Fitting a nanobody to a bacterial response regulator domain

This site poses a problem of mixed chemistry. It includes the edge of a beta strand, whose backbone offers hydrogen bonds, helices bearing both greasy and polar side chains, and a loop rich in amides and acids. A binder has to cover the hydrophobic surface while repaying the polar groups for the water they lose.

The target is a response regulatory domain-containing protein from bacteria: MDTCSMPNPILVNDDEPAILKLMARILSKNGHAVDTASNGEEGIKKIEANDYSLILTDIKMPGISGHQVFEHLRNKAKKATPVIGMSGTPWLLDQNNFDAVLQKPSSLKEMLHLIRQFTEK

The starting binder is a 119-residue nanobody: QVQLQESGGGLVQAGGSLRLSCAASGIIISSNDAAWYRQTPGKQRERIAIIKSDGTTKYVDSVKGRFTISRDDAKNTMYLQMNSLIPEDTAVYYCNLLRRGPDYLQQFWGRGTQVTVSS

Modelled complex:
Amino acid sequence: MDTCSMPNPILVNDDEPAILKLMARILSKNGHAVDTASNGEEGIKKIEANDYSLILTDIKMPGISGHQVFEHLRNKAKKATPVIGMSGTPWLLDQNNFDAVLQKPSSLKEMLHLIRQFTEK
Amino acid sequence: QVQLQESGGGLVQAGGSLRLSCAASGIIISSNDAAWYRQTPGKQRERIAIIKSDGTTKYVDSVKGRFTISRDDAKNTMYLQMNSLIPEDTAVYYCNLLRRGPDYLQQFWGRGTQVTVSS
């Protein structure tokens, strides 16, 4: 069995513990390895230390926002990892640099559909 | 698979014109919001023109009156007509589509086409 090609985990970055637990459980049950970060500072440290296949980050977080996590990923860490922002009001975002923005809350089916588009190559 | 292919970039003298094209496959331009962005070295990408799915257009002040965004639905192609070009318009120009799902927004980008305006 070849274990050297295991997909990199998905990073979930959100300051709400209940959301982190829910997302980790859902994604794990659907075949993804999952890592979590409870704020933007932790998210940045993990992005610097690890390689991820996909990053889901809350956009509005106290301190370091999801936008700042994205900018760090692209400009400082120089990584092309896809990033999905999460927002309660995605339709109010005028301009953003995320690869996608997922509504909070979203249906399980729509969330998994979106994630598959970034993790299935 | 969604693919966006820009064309029409190149070298042009100040005061000249260029027309950029973005051909799309795997996605329908007219069903989505479509935009042109540009980027100069060391700066973030800037959206300069958008044509929304309902046909509404918007421009940043620096290009109003000089640039026109349009689309040809039969060809599934978006255009940027750039007139009265100035050296400050020198940048890589990117095609962008924003697809709206029930619970998400998703962006697609072209690879970019270089526009260089010489004085």
């Amino acid at each position: 069995m070849d274990t050297c090609s295991m997909p990199n985990p998905i990073l979930v970055n959100d300051d709400e513990p209940a959301i982190l637990k829910l997302m980790a459980r859902i994604l794990s049950k659907n075949g993804h390895a999952v890592d979590t970060a409870s704020n933007g500072e932790e998210g940045i440290k993990k992005i610097e230390a690890n390689d991820y296949s996909l990053i889901l980050t809350d956009i509005k977080m106290p301190g370091i926002s999801g936008h700042q996590v994205f900018e760090h990923l692209r400009n400082k860490a120089k990584k092309a990892t896809p990033v999905i922002g999460m927002s309660g009001t995605p339709w109010l975002l005028d301009q953003n640099n995320f690869d996608a923005v997922l509504q909070k809350p979203s249906s399980l089916k729509e969330m998994l559909h979106l994630i598959r588009q970034f993790t299935e190559k | 698979q969604v693919q966006l292919q820009e064309s029409g970039g190149g070298l042009v003298q100040a005061g000249g014109s260029l027309r950029l094209s973005c051909a799309a496959s795997g996605i329908i331009i007219s069903s989505n919001d479509a935009a042109w962005y540009r980027q100069t070295p060391g700066k973030q990408r800037e959206r300069i023109a958008i044509i929304k799915s309902d046909g509404t257009t918007k421009y940043v002040d620096s290009v109003k009156g000089r640039f026109t965004i349009s689309r040809d639905d039969a060809k599934n192609t978006m255009y940027l007509q750039m007139n009265s070009l100035i050296p400050e318009d020198t940048a890589v120009y990117y095609c962008n589509l924003l697809r709206r799902g029930p619970d998400y927004l998703q962006q697609f980008w072209g690879r970019g086409t270089q526009v260089t305006v010489s004085s």

All structures and outcomes here are computed predictions, untested by experiment. Numbering runs sequentially along each chain and follows no antibody scheme. Mutations are always in the binder, and each design is built on the current lead and compared with it. At the outset, the binder's CDR3 loop lies along the target's strand, while its framework residues Q44 and R47 reach target E71 and D94, respectively.

Design 1. We change R to S at position 99, where the CDR3 arginine hydrogen-bonds to target Q117. With this mutation, the binder is predicted to bind far less avidly. No reliable bound structure emerges. Serine is probably too short to reach Q117, though that bond may not be the whole explanation.

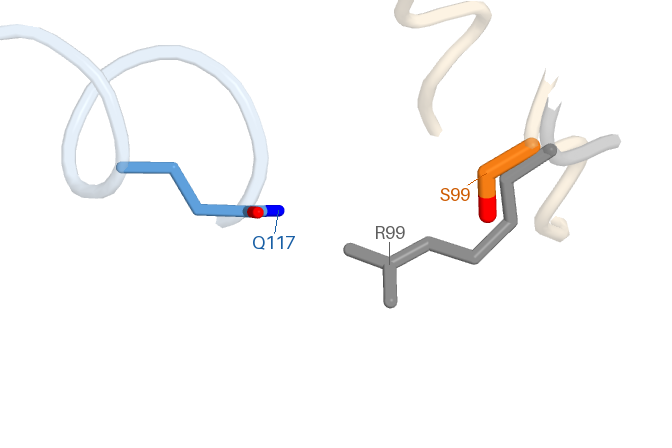
R99S is shown near target Q117, overlaid on the earlier design's pose, with the old side chain gray, the new one orange and target residues blue. In every panel, a dashed line is a polar contact in that particular model; the discussion ignores those that don't recur across predictions.

Design 2. We change Y to I at position 104 and L to M at position 105. The tyrosine rests against target L102, H113 and L114, while the leucine touches target P90 and pairs backbones with target V101. Benchmarked against the current lead, the variant ranks lower for predicted binding. Its placement is uncertain. Both replacements are hydrophobic, so shape may matter, but we cannot separate their effects.

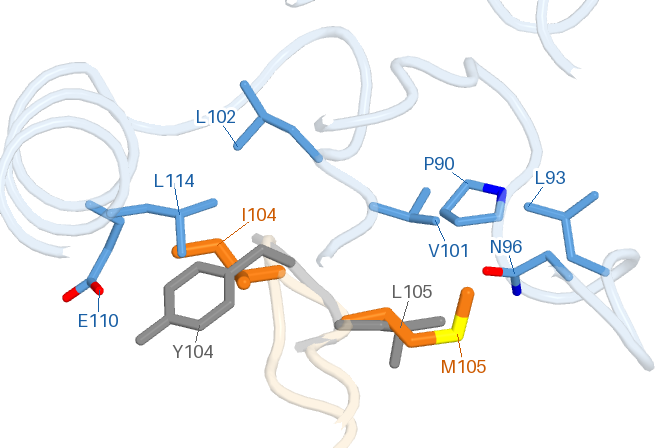
Y104I and L105M are shown among target P90, V101, L102 and L114.

Design 3. We change D to G at position 103 and Q to R at position 106. The aspartate pairs backbones with target Q103, contacts target S106 and E110, and hydrogen-bonds to target S107. The glutamine lies against target A100 and F118 and hydrogen-bonds to target Q117. In the predictions, this pair outperforms the current lead and replaces it. The glycine keeps only the backbone pairing, the arginine retains the Q117 and F118 contacts, and binder R45 gains hydrogen bonds to target N97. Removing an acid beside E110 may relieve repulsion, and arginine may suit the acidic neighborhood, but neither mutation can be credited alone.

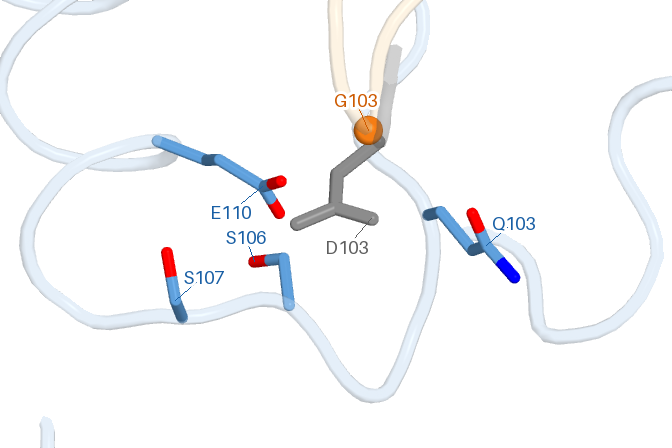
D103G is shown beside target Q103, S106, S107 and E110.

Design 4. We change P to E at position 102, where the proline sits against target E110. For this variant, predicted binding deteriorates. The glutamate still touches E110, bringing like charges together, and hydrogen bonds from binder R45 to target N97 and from binder Y104 to target H113 are lost. Repulsion probably contributes, as may the loss of proline's rigidity.

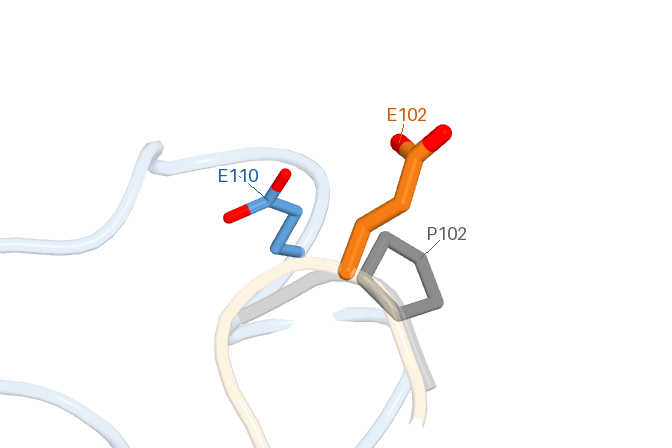
P102E is shown next to target E110.

Design 5. We change Y to V at position 104. In the current lead, this tyrosine lies on target L102, H113 and L114 and hydrogen-bonds to H113 and Q117. The predicted result is a large setback. Of those partners valine keeps only L114, and binder R45 lets go of target N97. A short, branched side chain apparently cannot span the surface that the ring covers.

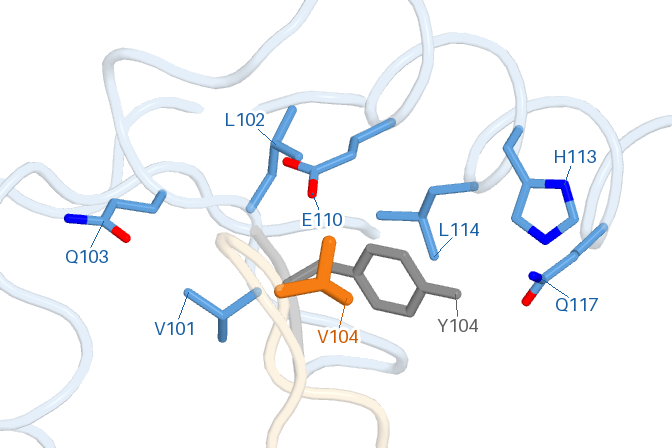
Y104V is shown with target L102, H113, L114 and Q117.

Design 6. We change Y to L at position 104 and R to F at position 106. The tyrosine covers the same patch around target L114, and the arginine bonds to target Q117 and leans on target F118. In this variant, the modelled interaction is greatly weakened. The binder has no dependable placement. Neither new side chain can hydrogen-bond to Q117, a possible cost, although their shares of the loss are unknown.

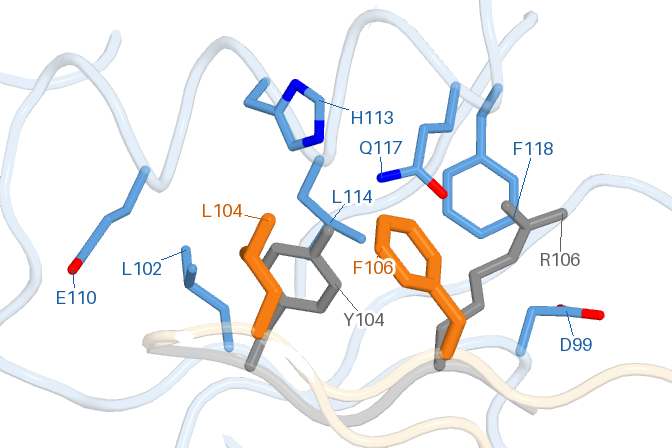
Y104L and R106F are overlaid on the earlier design's pose, near target L102, L114, Q117 and F118.

Design 7. We change G to S at position 103, where the glycine pairs backbones with target Q103. With serine, the binder may well bind less avidly, according to the prediction. The pairing survives, but neighboring binder Y104 loses its hydrogen bond to target H113. Even a small side chain may disturb the loop's preferred shape.

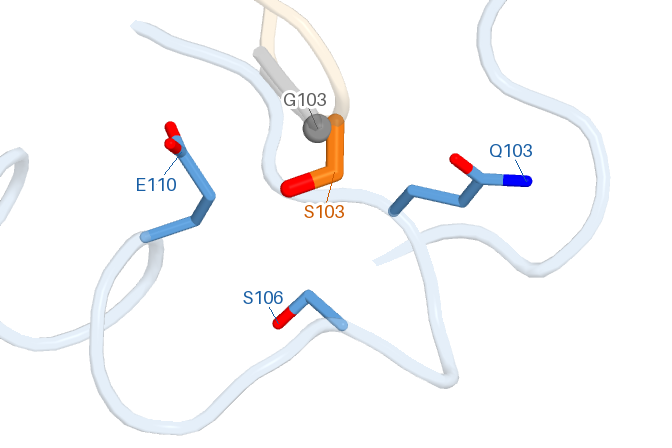
G103S is shown beside target Q103, S106 and E110.

Design 8. We change G to T at position 103, again replacing the backbone partner of target Q103. Against the current lead, the variant ranks far lower for predicted binding. Threonine keeps the pairing and also touches and hydrogen-bonds to target E110, yet binder R45 loses target N97. Branching restricts the backbone more than serine does, which could explain the larger penalty. An added contact need not be a net gain.

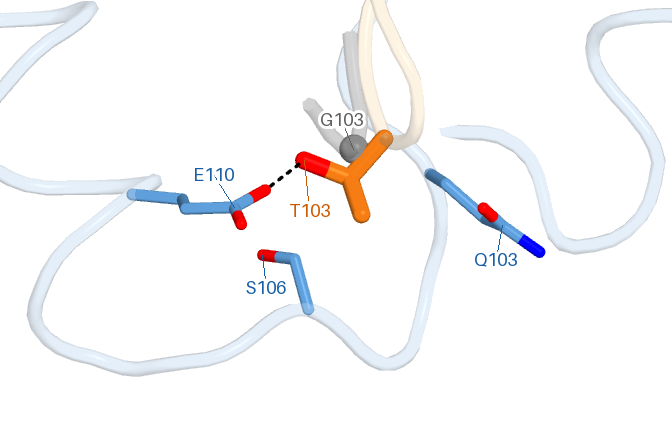
G103T is shown with target Q103, S106 and E110.

Design 9. We change Y to R at position 104, replacing the ring that rests on target L102, H113 and L114. The variant is predicted to underperform the current lead by a wide margin. No convincing complex forms in the model. Arginine has length and hydrogen-bond donors, but a flexible, charged chain is probably a poor cover for leucines.

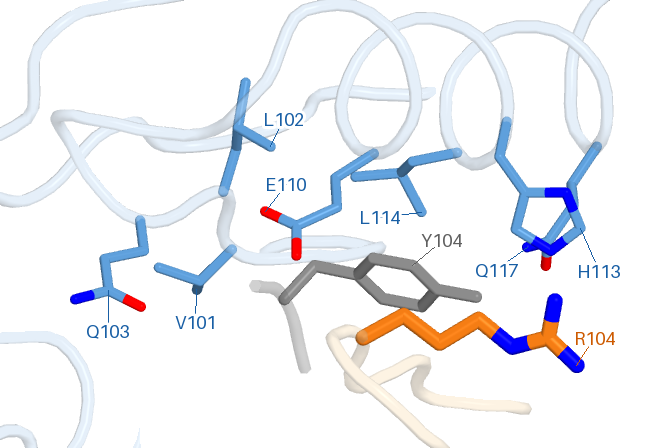
Y104R is overlaid on the earlier design's pose, near target L102, H113, L114 and Q117.

Design 10. We change L to G at position 105, whose steady contact in the current lead is its backbone pairing with target V101. Binding probably deteriorates, the prediction indicates. The pairing remains and binder R106 gains packing against target A100 and Q117, but binder R45 loses target N97. Glycine favors strand geometry less than leucine does, so this segment may become looser.

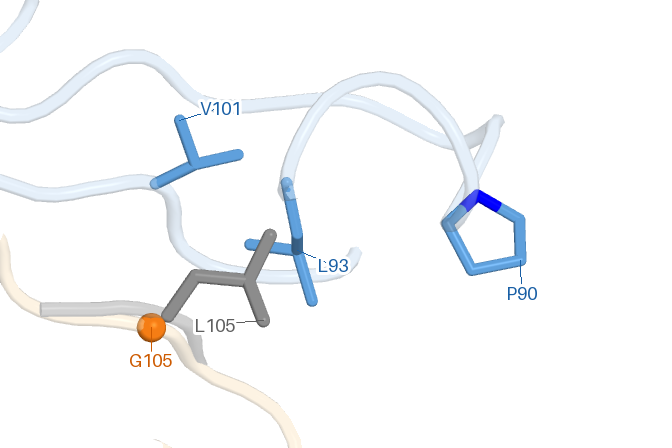
L105G is shown near target P90, L93 and V101.

Design 11. We change P to G at position 102, removing the ring that touches target E110. The computed outcome is a setback. Glycine only grazes E110, binder R99 loses its bond to target Q117, and binder R45 loses one to the target N97 backbone. Since both glutamate and glycine fall short, proline's constraint on the loop is a plausible common factor.

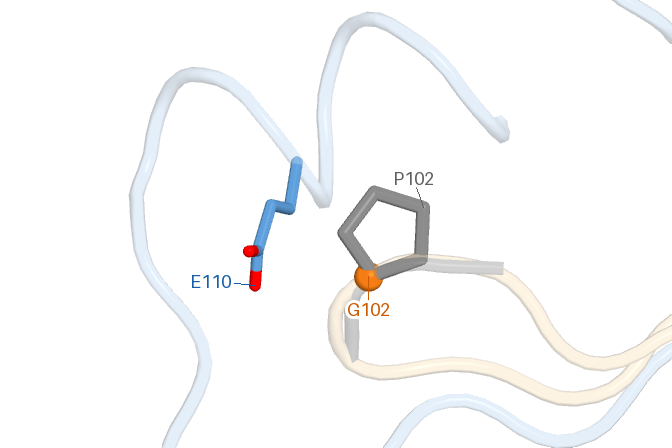
P102G is shown next to target E110.

Design 12. We change Q to N at position 107. The glutamine hydrogen-bonds to target N96 and to the backbones of target N96, F98 and D99. In this variant, the predicted interaction is greatly strengthened, and it becomes the current lead. Asparagine keeps bonds to all these residues and packs against D99. Binder W109 now bonds to the target F98 backbone and binder L105 packs against target V101, although binder R99 loses target Q117 and binder Y104 loses target H113. The same amide on a shorter stem probably lets the chains settle closer here.

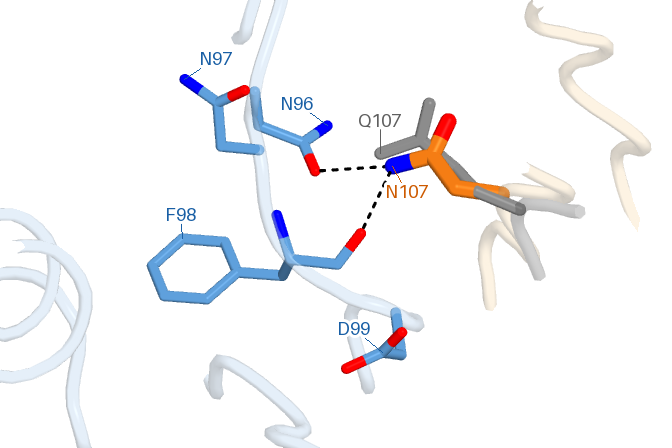
Q107N is shown against target N96, N97, F98 and D99.

Design 13. We change Y to F at position 104 and R to V at position 106. The tyrosine now rests on target L102 and L114, and the arginine contacts target Q117 and F118. With these mutations, the binder is expected to bind less avidly. Phenylalanine keeps both leucine contacts, whereas valine only brushes its surroundings. This suggests a cost at position 106, but the missing tyrosine hydroxyl could also matter.

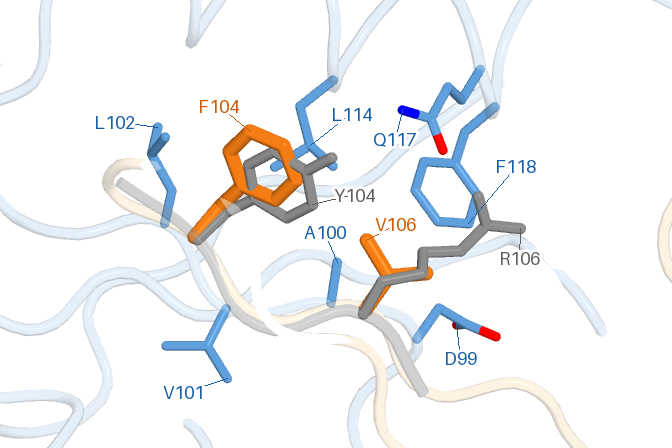
Y104F and R106V are shown with target L102, L114, Q117 and F118.

Design 14. We change N to E at position 107, where the asparagine hydrogen-bonds with target N96, F98 and D99. Compared with the current lead, the variant ranks far lower for predicted binding. Its bound position is unresolved. Glutamate's side chain cannot donate hydrogen bonds and would bring negative charge near D99, both likely liabilities.

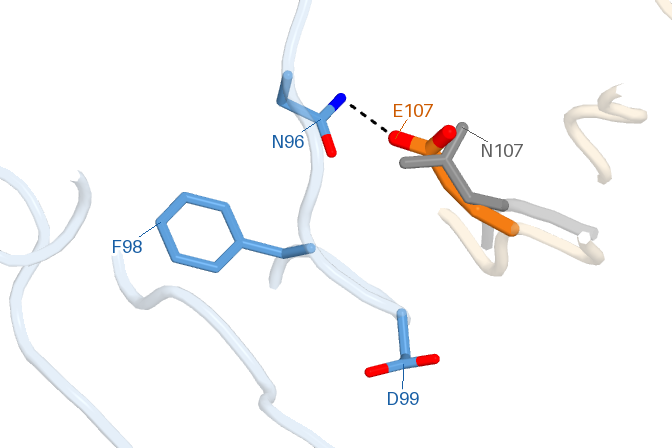
N107E is shown near target N96, F98 and D99.

Design 15. We change T to G at position 56, a CDR2 residue with no persistent target contact. The variant roughly matches the current lead in the predictions. Glycine makes no lasting contact either, consistent with a position outside the interface.

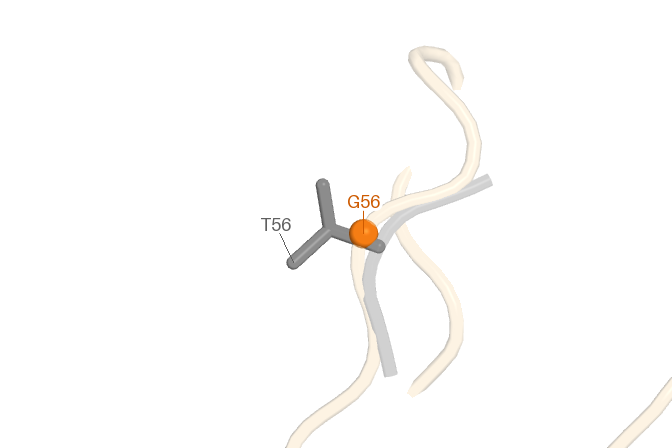
T56G is shown, with no target residue close enough to draw.

Design 16. We change K to Y at position 52, also in CDR2 and without a stable target partner. Predicted binding persists about unchanged. The tyrosine finds no partner either, presumably because this loop lies away from the site.

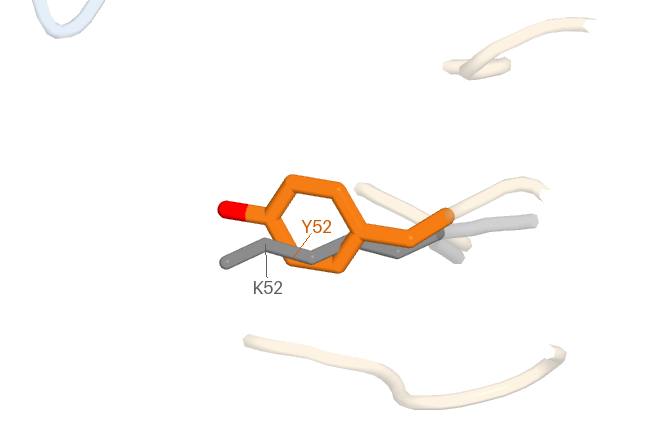
K52Y is shown, with no target residue within drawing range.

Design 17. We change Y to S at position 104, where the ring lies on target L102 and L114. The prediction amounts to a setback. Serine makes only glancing contact with target V101, L102 and L114. A hydroxyl without the ring probably leaves too much hydrophobic surface uncovered.

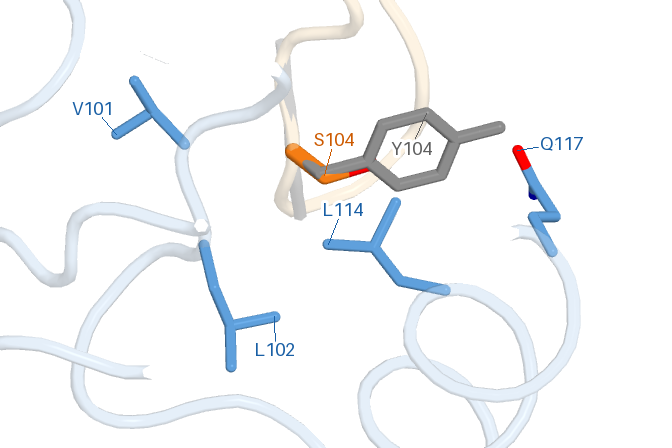
Y104S is shown with target V101, L102, L114 and Q117.

Design 18. We change G to M at position 101, a CDR3 residue with no consistent target contact. In this variant, the modelled interaction is strengthened, and it becomes the current lead. Methionine has no steady partner either, but binder Q39 and the binder K43 backbone gain hydrogen bonds to target N75, and binder Y104 regains its bond to target H113. Methionine's own contacts do not explain the gain; it may act by steadying the loop.

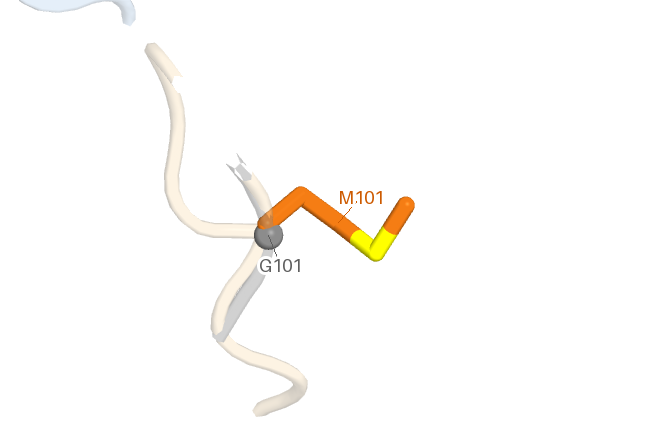
G101M is shown, with no target residue near enough to draw.

Design 19. We change R to V at position 106 and N to L at position 107. The arginine bonds to target Q117 and the target D99 backbone and touches target F118, while the asparagine bonds with target N96, F98 and D99. With this pair, the binder is predicted to bind far less avidly. Valine scarcely reaches the target. Leucine packs against target N96, D99 and A100 and keeps the backbone pairing, but forms no side-chain hydrogen bonds. Framework contacts with target E71 and N75 also disappear. Unsatisfied polar groups are a likely cost, though we cannot apportion it between the mutations.

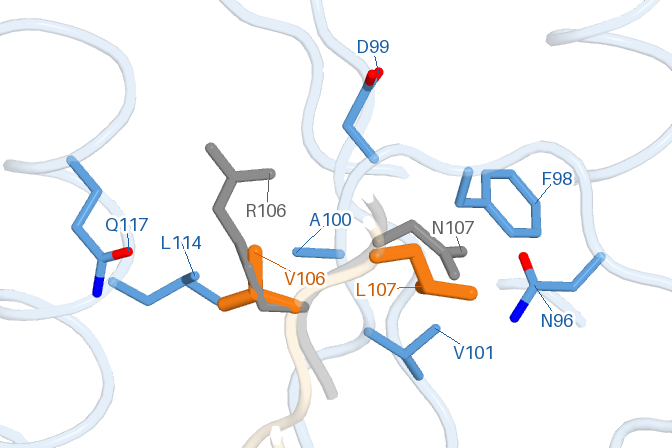
R106V and N107L are shown among target N96, F98, D99, A100 and Q117.

The best design overall is design 18, which carries G101M, D103G, Q106R and Q107N. It has a confidently modelled interface and is predicted to bind far better than the starting nanobody.

Its sequence is: QVQLQESGGGLVQAGGSLRLSCAASGIIISSNDAAWYRQTPGKQRERIAIIKSDGTTKYVDSVKGRFTISRDDAKNTMYLQMNSLIPEDTAVYYCNLLRRMPGYLRNFWGRGTQVTVSS

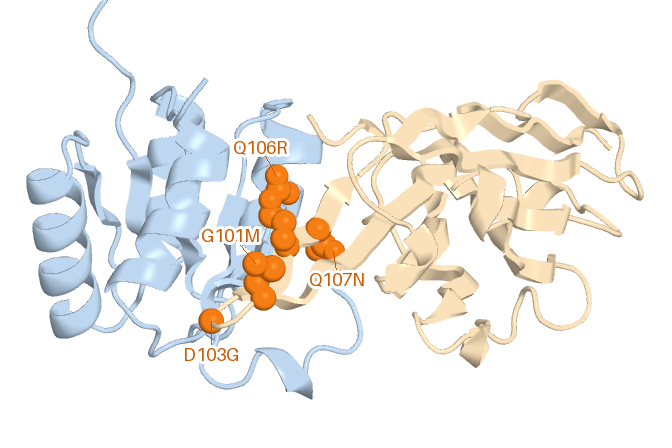
The final complex is shown with the target pale blue, the binder pale orange and the side chains that differ from the start as orange spheres.

What does this target want? The predictions favor a CDR3 that pairs backbones with target D99, V101 and Q103 through binder positions 107, 105 and 103. Along that stretch, they favor proline at 102, glycine at 103, tyrosine at 104 to cover target L102 and L114, and leucine at 105 against target P90 and V101. A long hydrogen-bond donor such as arginine appears to suit 106, although that position was never varied alone, and the short amide of asparagine is preferred at 107. Methionine at 101 seems to help indirectly, and arginine at 99 is worth keeping, though its bond to target Q117 is absent from the final model.

The framework also carries the modelled interface. Binder Y37, R45, R47 and W109 engage the target loop from D94 to F98, including a salt bridge between R47 and D94, while binder Q39, K43 and Q44 meet the helix bearing target E71 and N75. These positions were not mutated, and the CDR2 mutations made little difference. The predictions disfavor glutamate near target E110 or D99, branching at binder position 103, small or charged replacements for the ring at 104, and trading the polar side chains at 106 and 107 together for hydrophobic ones.